# Shaping a minibinder for an acyl-CoA thioester hydrolase

A tyrosine, with a ring to pack against and a backbone able to hydrogen-bond, sits where a strand gives way to a loop on our target, an acyl-CoA thioester hydrolase from Alteromonadaceae. The binder is a 63-residue miniprotein. All structures and outcomes here are computed predictions, untested by experiment.

Target sequence: MIKQNTLYKEHLHTLNWLHPKPFVCEWEIQSTHIDHYQHTNNIAYLTRLEKLAWEHSASLGLCFTDYQQLDRAMAITQHELNYHLASHVGDKLMCATWILNCDKKLRLSRQFQYINAVSGRTIFSAKTHFVCVSLRTGMPKKMPEIFQNIYGNAAVTV

Starting binder: MRRLRISVSIRVTPSEEREGHYNVIVRPRYSYSPSSSGSSVLRLFYLAFEEAKKALSKVDLRY

This is the structural model for those sequences.
């Protein structure tokens, strides 16, 4: 007997990811995520995107405490959001993020892609651009060496 | 005393090549008062995220 979780894990590598080596979390759409049109509301995708970015950074060894101790934050300068298809209650989305680009000075960008685990179709994709700033002042501040190493090594483009 | 200000610009473009596909650009704009403390930067990021969500809630997507 094949377990449901094992089946999804075995199919992860067959999904049409935009880049190699995605960081992936599962997200099952709940009734709390649905708008009046019975679709997952467009805000829910963005809310999940923020959580996914922190989950990925944590997996790389950086948490919010590190940002605080280093007096750093990543200020969002742009979201580019692509809404491809609707999703509905009970849908399982495989939610991926990558460090797309890191200049090892000020700028970081991420790619996001959510794929329906059953259909294999992309539901949502996005790019988010960041500037490294001082948490204390909000002014641009060069990435500390640990950010340069972690995000630079994780970046899919060099 | 002045408060931190944020505005968010948003542009929605339906795809001409794919019916029901939307591209949405969200650009937060930050106005930082000189009298604000550094601790208010976390509130600025929270507000930027909330303003982005507020702007997106007004977008009617037809798939």
């Amino acid at each position: 007997m094949i377990k449901q979780n094992t089946l999804y894990k075995e199919h992860l590598h067959t999904l049409n990811w935009l880049h190699p080596k995605p960081f992936v979390c599962e997200w099952e759409i709940q009734s709390t995520h649905i708008d009046h049109y019975q679709h997952t509301n467009n805000i829910a995708y963005l809310t999940r995107l923020e959580k996914l970015a922190w989950e990925h950074s944590a997996s790389l060894g950086l948490c919010f405490t590190d940002y605080q101790q280093l007096d750093r934050a990543m200020a969002i300068t742009q979201h580019e959001l692509n809404y491809h298809l609707a999703s509905h209650v009970g849908d399982k989305l495989m939610c991926a993020t990558w460090i797309l680009n890191c200049d090892k000075k000020l700028r970081l960008s991420r790619q996001f892609q959510y794929i329906n685990a059953v259909s294999g179709r992309t539901i949502f994709s996005a790019k988010t651009h960041f500037v490294c700033v001082s948490l204390r002042t909000g002014m641009p501040k060069k990435m500390p060496e640990i950010f340069q190493n972690i995000y630079g090594n994780a970046a899919v483009t060099v | 005393m002045r408060r931190l200000r944020i505005s968010v610009s948003i542009r929605v473009t339906p795809s001409e090549e794919r019916e029901g596909h939307y591209n949405v650009i969200v650009r937060p704009r930050y106005s930082y008062s000189p009298s604000s403390s550094g601790s208010s930067v976390l509130r600025l990021f929270y507000l930027a995220f909330e303003e982005a969500k507020k702007a997106l809630s007004k977008v009617d997507l037809r798939y």

That tyrosine is the target's Y83. Replacements are always in the binder, and each mutant is compared with the working design, meaning the best so far. At first this is the starting binder, which has no reliable placement on the target.

1. Would a mutant with L to M at position 61 be preferred over the working design for engaging the target? This loop leucine has no assignable contacts. Prediction: No, the working design binds better. The mutant cannot be placed reliably either, so contacts do not explain the loss.

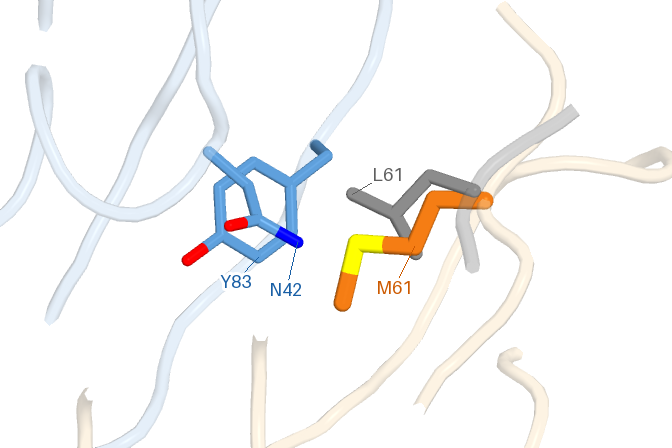
L to M at position 61, with the old side chain gray, the new one orange and target N42 and Y83 blue. Each close-up shows one of several predicted models, with close polar atoms joined by dashes; some don't hold up in repeat predictions, and the text doesn't count them.

2. Could N to T at position 23, D to P at position 60 and Y to R at position 63 give a tighter hold? The first lies in the binder's second strand and the others in its tail, all without known partners. Prediction: No, the hold stays similar. T23 rests against target E80 and N82, hydrogen-bonding to the latter, while P60 and R63 find no lasting partner. A defined pose is evidently not enough, and the replacements are dropped.

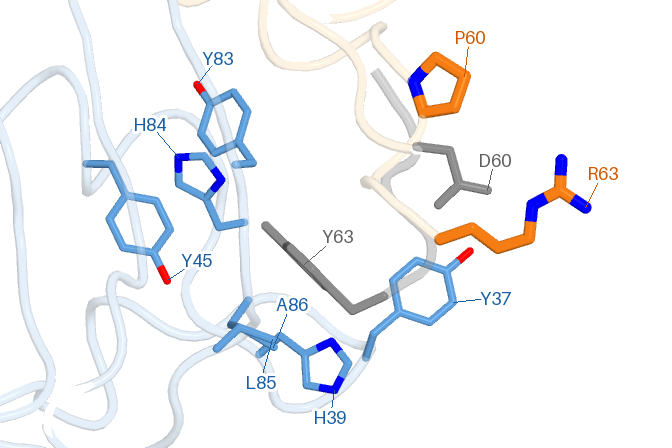
Y to R at position 63 and D to P at position 60, with target residues including Y37, H39 and Y83.

3. Is combining R to E at position 27 with G to I at position 38 harmful or helpful? Neither the strand arginine nor the loop glycine has defined contacts. Prediction: Harmful, apparently. Placement remains uncertain, leaving no structural grounds to blame either the reversed charge or the bulkier loop.

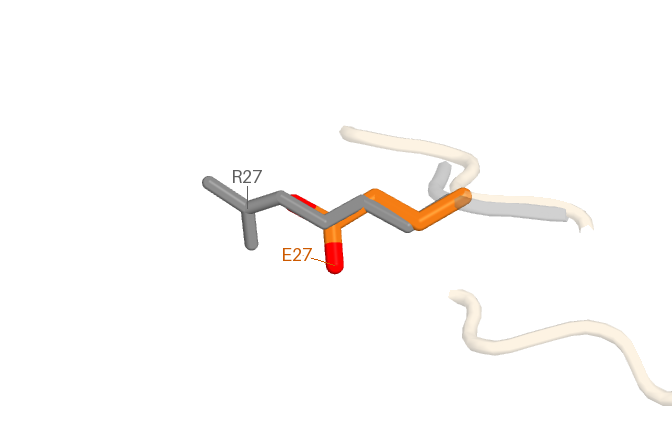
R to E at position 27, with the old binder overlaid on the new pose and no target residue close enough to draw.

4. Will V to L at position 59 let the binder engage the target more strongly? This tail valine has no established partner. Prediction: No, about as strongly. L59 makes a backbone hydrogen bond with target N42, which may owe little to the longer side chain. The valine stays.

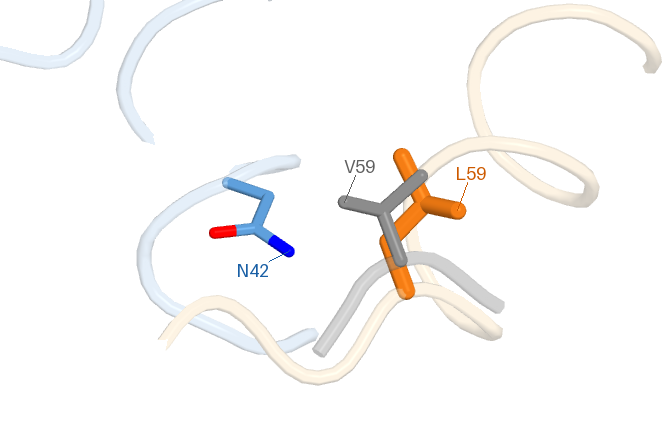
V to L at position 59, with target N42.

5. Does the mutant with Y to F at position 32 bind less well than the working design? The tyrosine, in the second strand, has no assignable contacts. Prediction: No, it binds better. The binder takes a defined pose, with F32 against target M139. Removing the hydroxyl plausibly suits that nonpolar neighbour. F32 is kept.

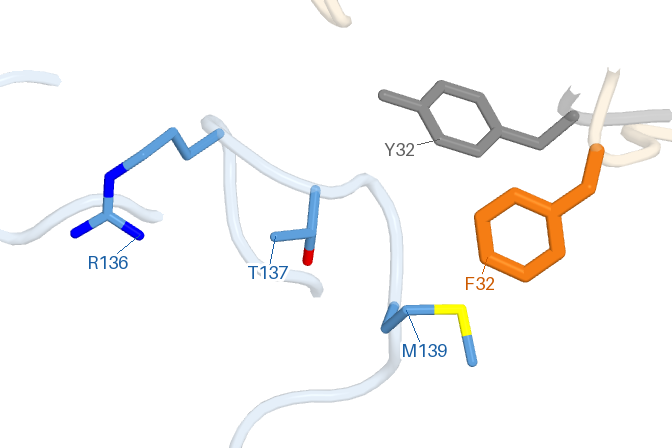
Y to F at position 32, with target R136, T137 and M139.

6. Are V to I at position 26, P to I at position 28 and A to S at position 52 together an upgrade or a downgrade for binding? In the binder's strand, V26 pairs its backbone with target H79 and packs there, while P28 touches target I76. A52, in the helix, has no steady partner. Prediction: An upgrade. The strand pairing slides by two residues: binder V24, I26 and I28 now make backbone hydrogen bonds with target Y83, L81 and H79, respectively. I26 also leans on target Y83, and S52 grazes target L46. Replacing proline restores a backbone NH, which may aid pairing, though no single replacement can be credited. All three are kept.

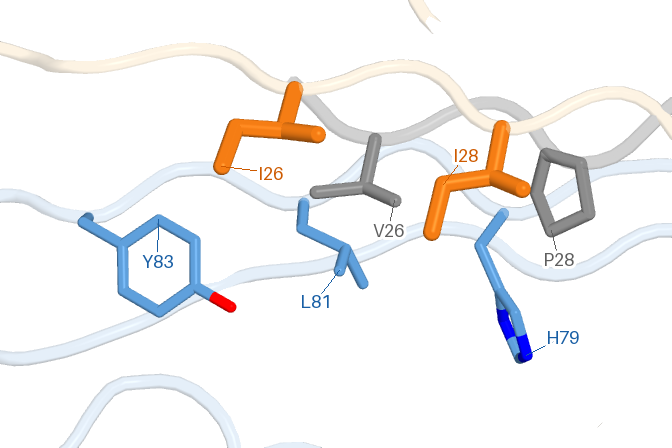
V to I at position 26 and P to I at position 28, with target H79, L81 and Y83 and the old binder overlaid on the new pose.

7. Would Y to R at position 63 be preferred over the working design? This terminal tyrosine nestles among target H39, Y83, H84, L85 and A86. Prediction: No, the working design binds better. R63 makes no lasting contact, suggesting that a flexible, charged chain cannot substitute for the ring. When mutant 2 made this replacement, there was no established packing to lose.

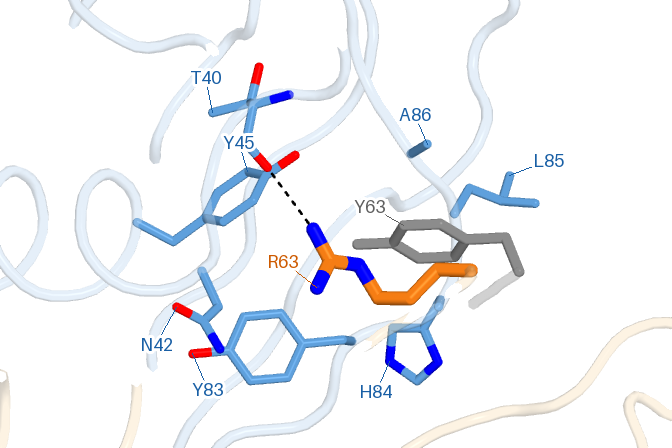
Y to R at position 63, with target residues including Y83, H84, L85 and A86.

8. Could E to A at position 17, I to V at position 26 and Y to R at position 30 tighten the hold? Binder E17, in a loop, brushes target R121, and I26 pairs with target L81 and touches Y83. Binder Y30 lies across target I76 through H79, pairing with the T77 backbone. Prediction: No, a far looser hold. The pose shifts: V26 returns to target H79, binder V24 and I28 lose their pairing, and R30 hydrogen-bonds to the backbone of target I76. The disrupted strand alignment is the likely cause.

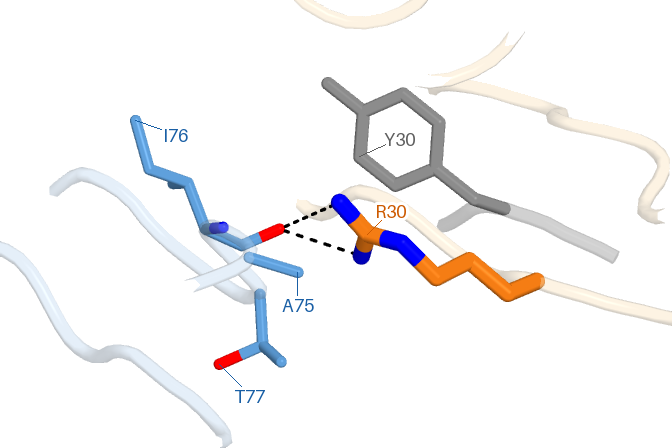
Y to R at position 30, with target A75, I76 and T77 and the old binder overlaid on the new pose.

9. Is I to T at position 26 harmful or helpful? The isoleucine sits mid-strand, paired with target L81 and resting on Y83. Prediction: Very harmful, apparently. The binder can no longer be placed reliably. Threonine is branched like isoleucine but smaller and polar, so this spot probably needs nonpolar bulk.

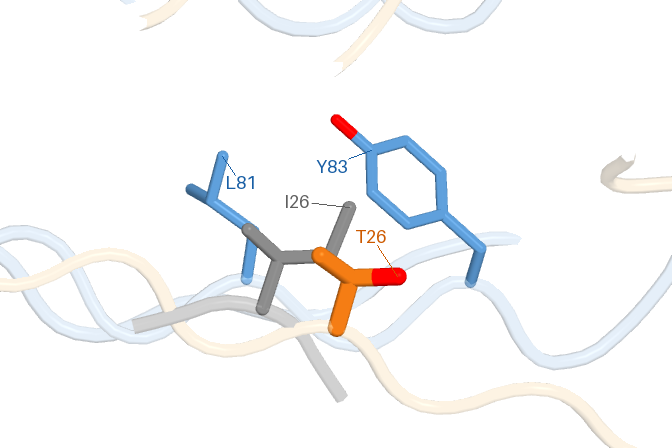
I to T at position 26, with target L81 and Y83.

10. Will N to T at position 23 let the binder engage more strongly? This strand asparagine hydrogen-bonds to target H84. Prediction: Yes, more strongly. T23 retains that bond and adds packing against target N82 and H84. Threonine suits strands and offers both a hydroxyl and a methyl group, which may explain the gain. In mutant 2 it had a different setting and accompanying replacements. T23 is kept.

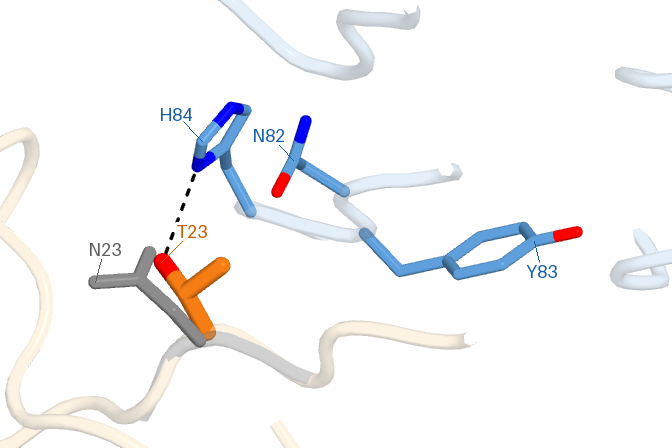
N to T at position 23, with target N82, Y83 and H84.

11. Does the mutant with F to I at position 32 bind less well than the working design? The ring at this stage only skims target G138. Prediction: Yes, less well. I32 lightly touches target T137 and M139. Elsewhere, binder R27 gains a hydrogen bond to target Q78, and binder Y63 leaves target H39. These mixed changes do not clearly explain the loss.

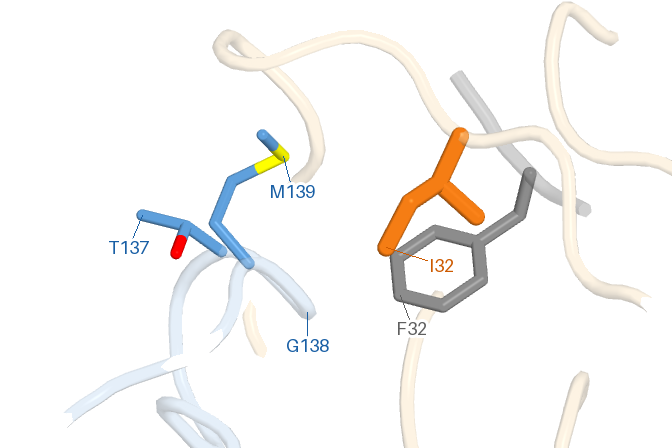
F to I at position 32, with target T137, G138 and M139 and the old binder overlaid on the new pose.

12. Are R to Q at position 2, T to M at position 23 and K to W at position 53 together an upgrade or a downgrade? Binder R2, in a loop, has no steady partner, T23 meets target N82 and H84, and helix residue K53 lies against target I43. Prediction: A large downgrade. No dependable pose remains. Losing the threonine hydroxyl or forcing in a bulky tryptophan could be responsible, but their effects cannot be separated.

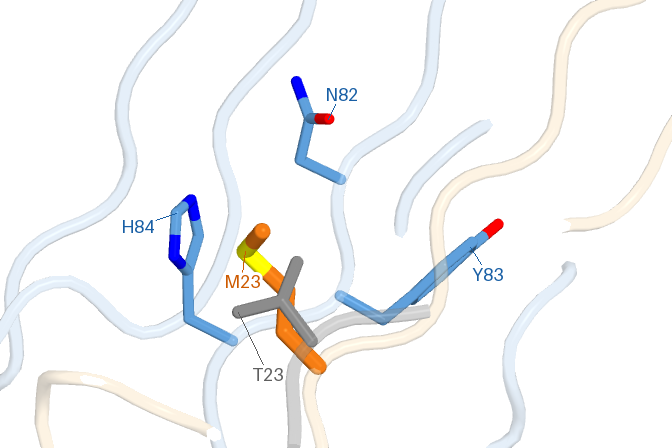
T to M at position 23, with target N82, Y83 and H84.

13. Would E to V at position 17 with F to V at position 45 be preferred over the working design? Binder E17 now touches target H84, L85 and T122, hydrogen-bonding to the T122 backbone. F45, on the binder's helix, covers target A73, M74 and A75. Prediction: No, the working design binds far better. V17 has no lasting contact, and V45 scarcely reaches target A73. Valine seems too short for either role, though each replacement's share is unknown.

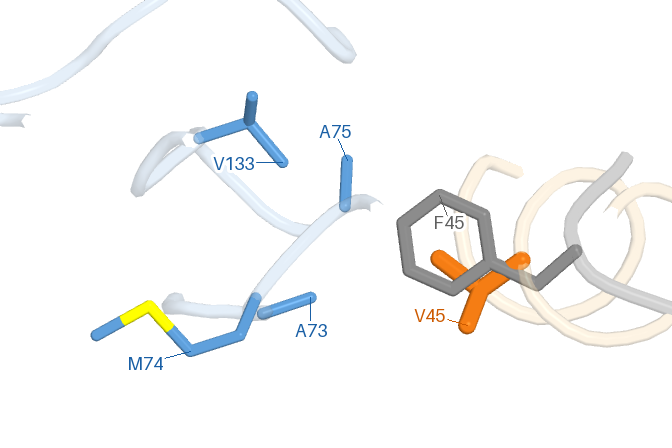
F to V at position 45, with target A73, M74, A75 and V133.

14. Could Y to N at position 22 and L to I at position 61 give a tighter hold? In the binder's strand, Y22 grazes target Y83 and H84, while in its tail L61 sits against target N42 and Y83. Prediction: Yes, a tighter hold. Both new residues keep the same partners, and binder Y63 loses its packing with target H39, so contacts leave the gain unexplained. Both replacements are kept.

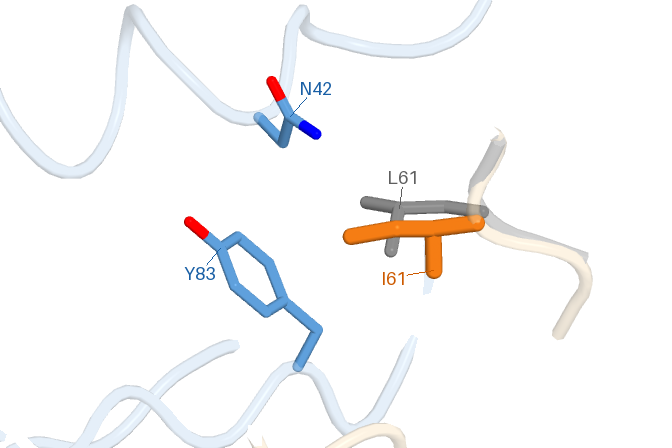
L to I at position 61, with target N42 and Y83.

15. Is combining I to Y at position 25, V to L at position 41 and F to V at position 45 harmful or helpful? Binder strand residue I25 touches target E80 and N82. On the binder's helix, V41 meets target L135 and F45 covers target A73 through A75. Prediction: Very harmful, apparently. Y25 packs and hydrogen-bonds with target E80, L41 meets target G138, and V45 has no steady partner. Binder R27 loses its salt bridge to target E80, and binder L42 and L56 leave target F64 and I43. Weakened helix packing is a plausible cause, as in mutant 13, but V45 is not tested alone.

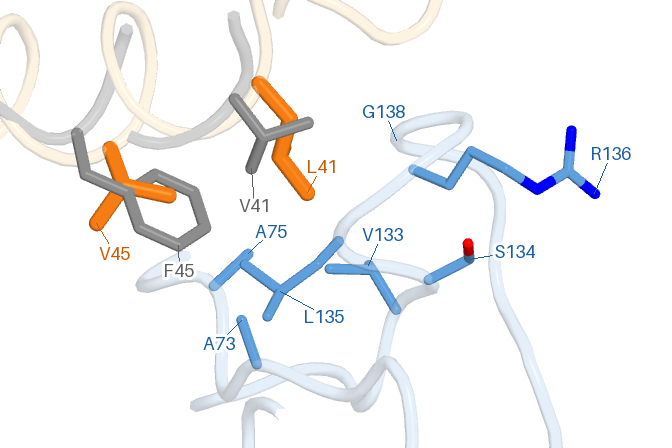
V to L at position 41 and F to V at position 45, with target residues including A73, A75, L135 and G138.

16. Will N to Y at position 22 and Y to R at position 63 let the binder engage more strongly? N22 brushes target Y83 and H84, and Y63 lies along target Y83 through A86. Prediction: No, less strongly. Y22 makes the same faint contacts, while R63 only skims target H39. Losing the terminal ring probably matters, as in mutant 7, although the reversal at position 22 may contribute.

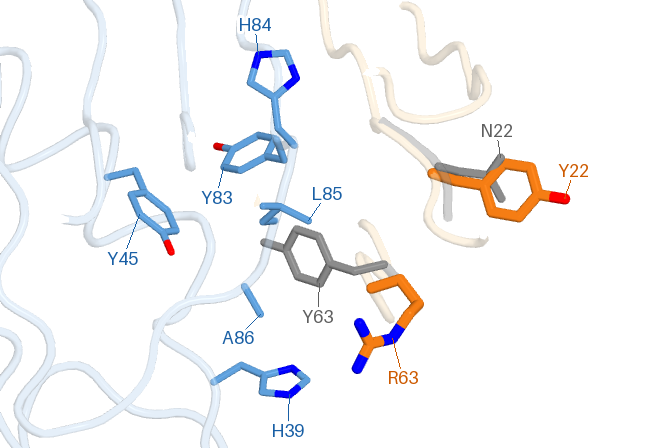
Y to R at position 63 and N to Y at position 22, with target residues including H39, Y83 and H84.

17. Does the mutant with S to T at position 37 bind less well than the working design? This loop serine has no steady target contact. Prediction: No, just as well. T37 also finds no partner, so the extra methyl group presumably has little to act on. The serine stays.

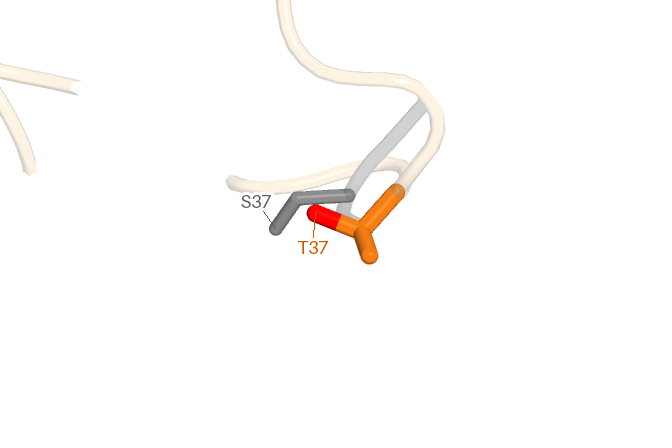
S to T at position 37, with no target residue close enough to draw.

18. Are S to T at position 37, G to S at position 38 and Y to R at position 63 together an upgrade or a downgrade? Binder loop residues S37 and G38 lack lasting contacts, while Y63 rests on target Y83 through A86. Prediction: A downgrade. None of the new residues holds the target, and binder L56 and D60 lose packing with target I43 and Y37. Mutants 7 and 17 make the arginine the likeliest cause, though S38 is not tested alone.

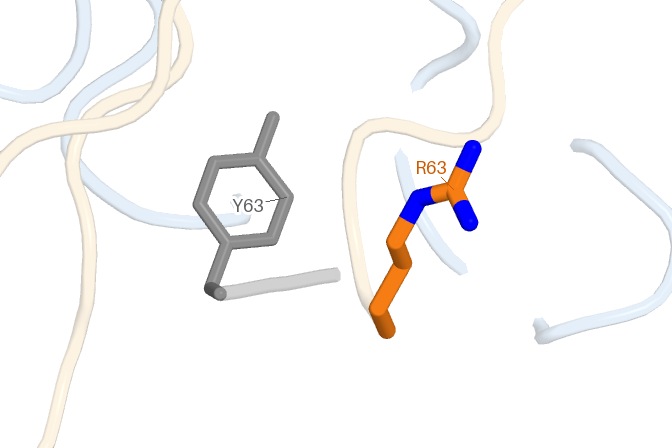
Y to R at position 63, with the old binder overlaid on the new pose and no target residue close enough to draw.

19. Would R to A at position 29, F to L at position 49 and Y to F at position 63 be preferred over the working design? Binder strand residue R29 packs and hydrogen-bonds with target Q78, helix residue F49 covers target L46, T47 and E50, and the terminal tyrosine spans target Y83 through A86. Prediction: No, the working design binds far better. A29 loses contact, L49 retains only target E50, and F63 keeps its partners except target H84. The pose shifts, with binder N22 and V24 pairing to target Y83 and L81, and binder E17 leaving target L85 and T122. The trimmed side chains may together have held the strand in alignment.

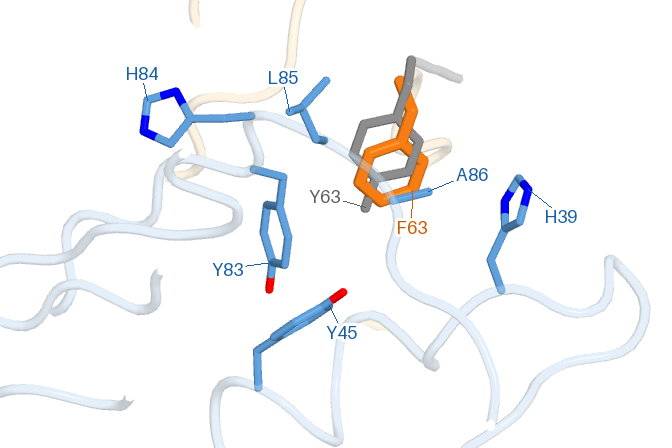
Y to F at position 63, with target residues including Y83, H84, L85 and A86.

The best design overall is mutant 14, which carries N22, T23, I26, I28, F32, S52 and I61. It is predicted to bind far better than the starting binder, with a confidently modelled interface.

Final binder: MRRLRISVSIRVTPSEEREGHNTVIIRIRYSFSPSSSGSSVLRLFYLAFEESKKALSKVDIRY

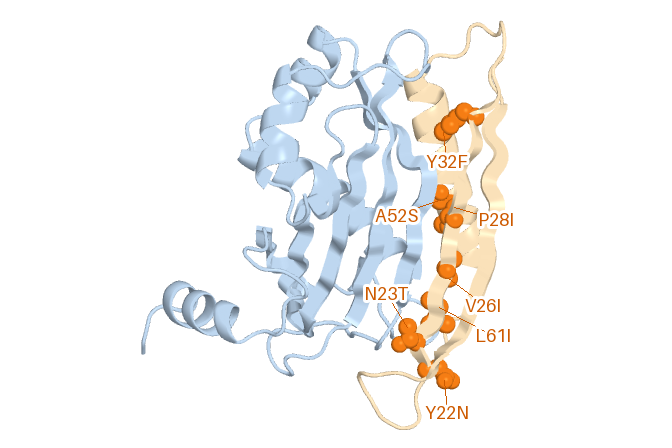
The whole final complex, with the target pale blue, the binder pale orange and side chains that differ from the start as orange spheres.

The predictions favor a binder that lays a strand alongside target T77 through Y83, with binder positions 24, 26, 28 and 30 pairing to target Y83, L81, H79 and T77. Along that binder strand, they favor isoleucine at 26 and a small, hydrogen-bonding threonine at 23. Combined replacements also point to a strand-forming residue at 28 and a tyrosine ring at 30. Arginines at 27 and 29 meet the target's polar E80 and Q78, and at binder position 32 phenylalanine fares better than tyrosine or isoleucine.

Around the strand, the predictions favor broad rings: binder Y63 against target Y83 through A86 and, on less direct evidence, binder F45 over target A73 through A75 and binder F49 against target L46, T47 and E50. A glutamate at binder position 17 can reach the backbone of target T122. The changes to avoid are polar threonine at 26, arginine at 63, and combinations that shrink the helix's aromatic side chains or let the strand slip out of alignment.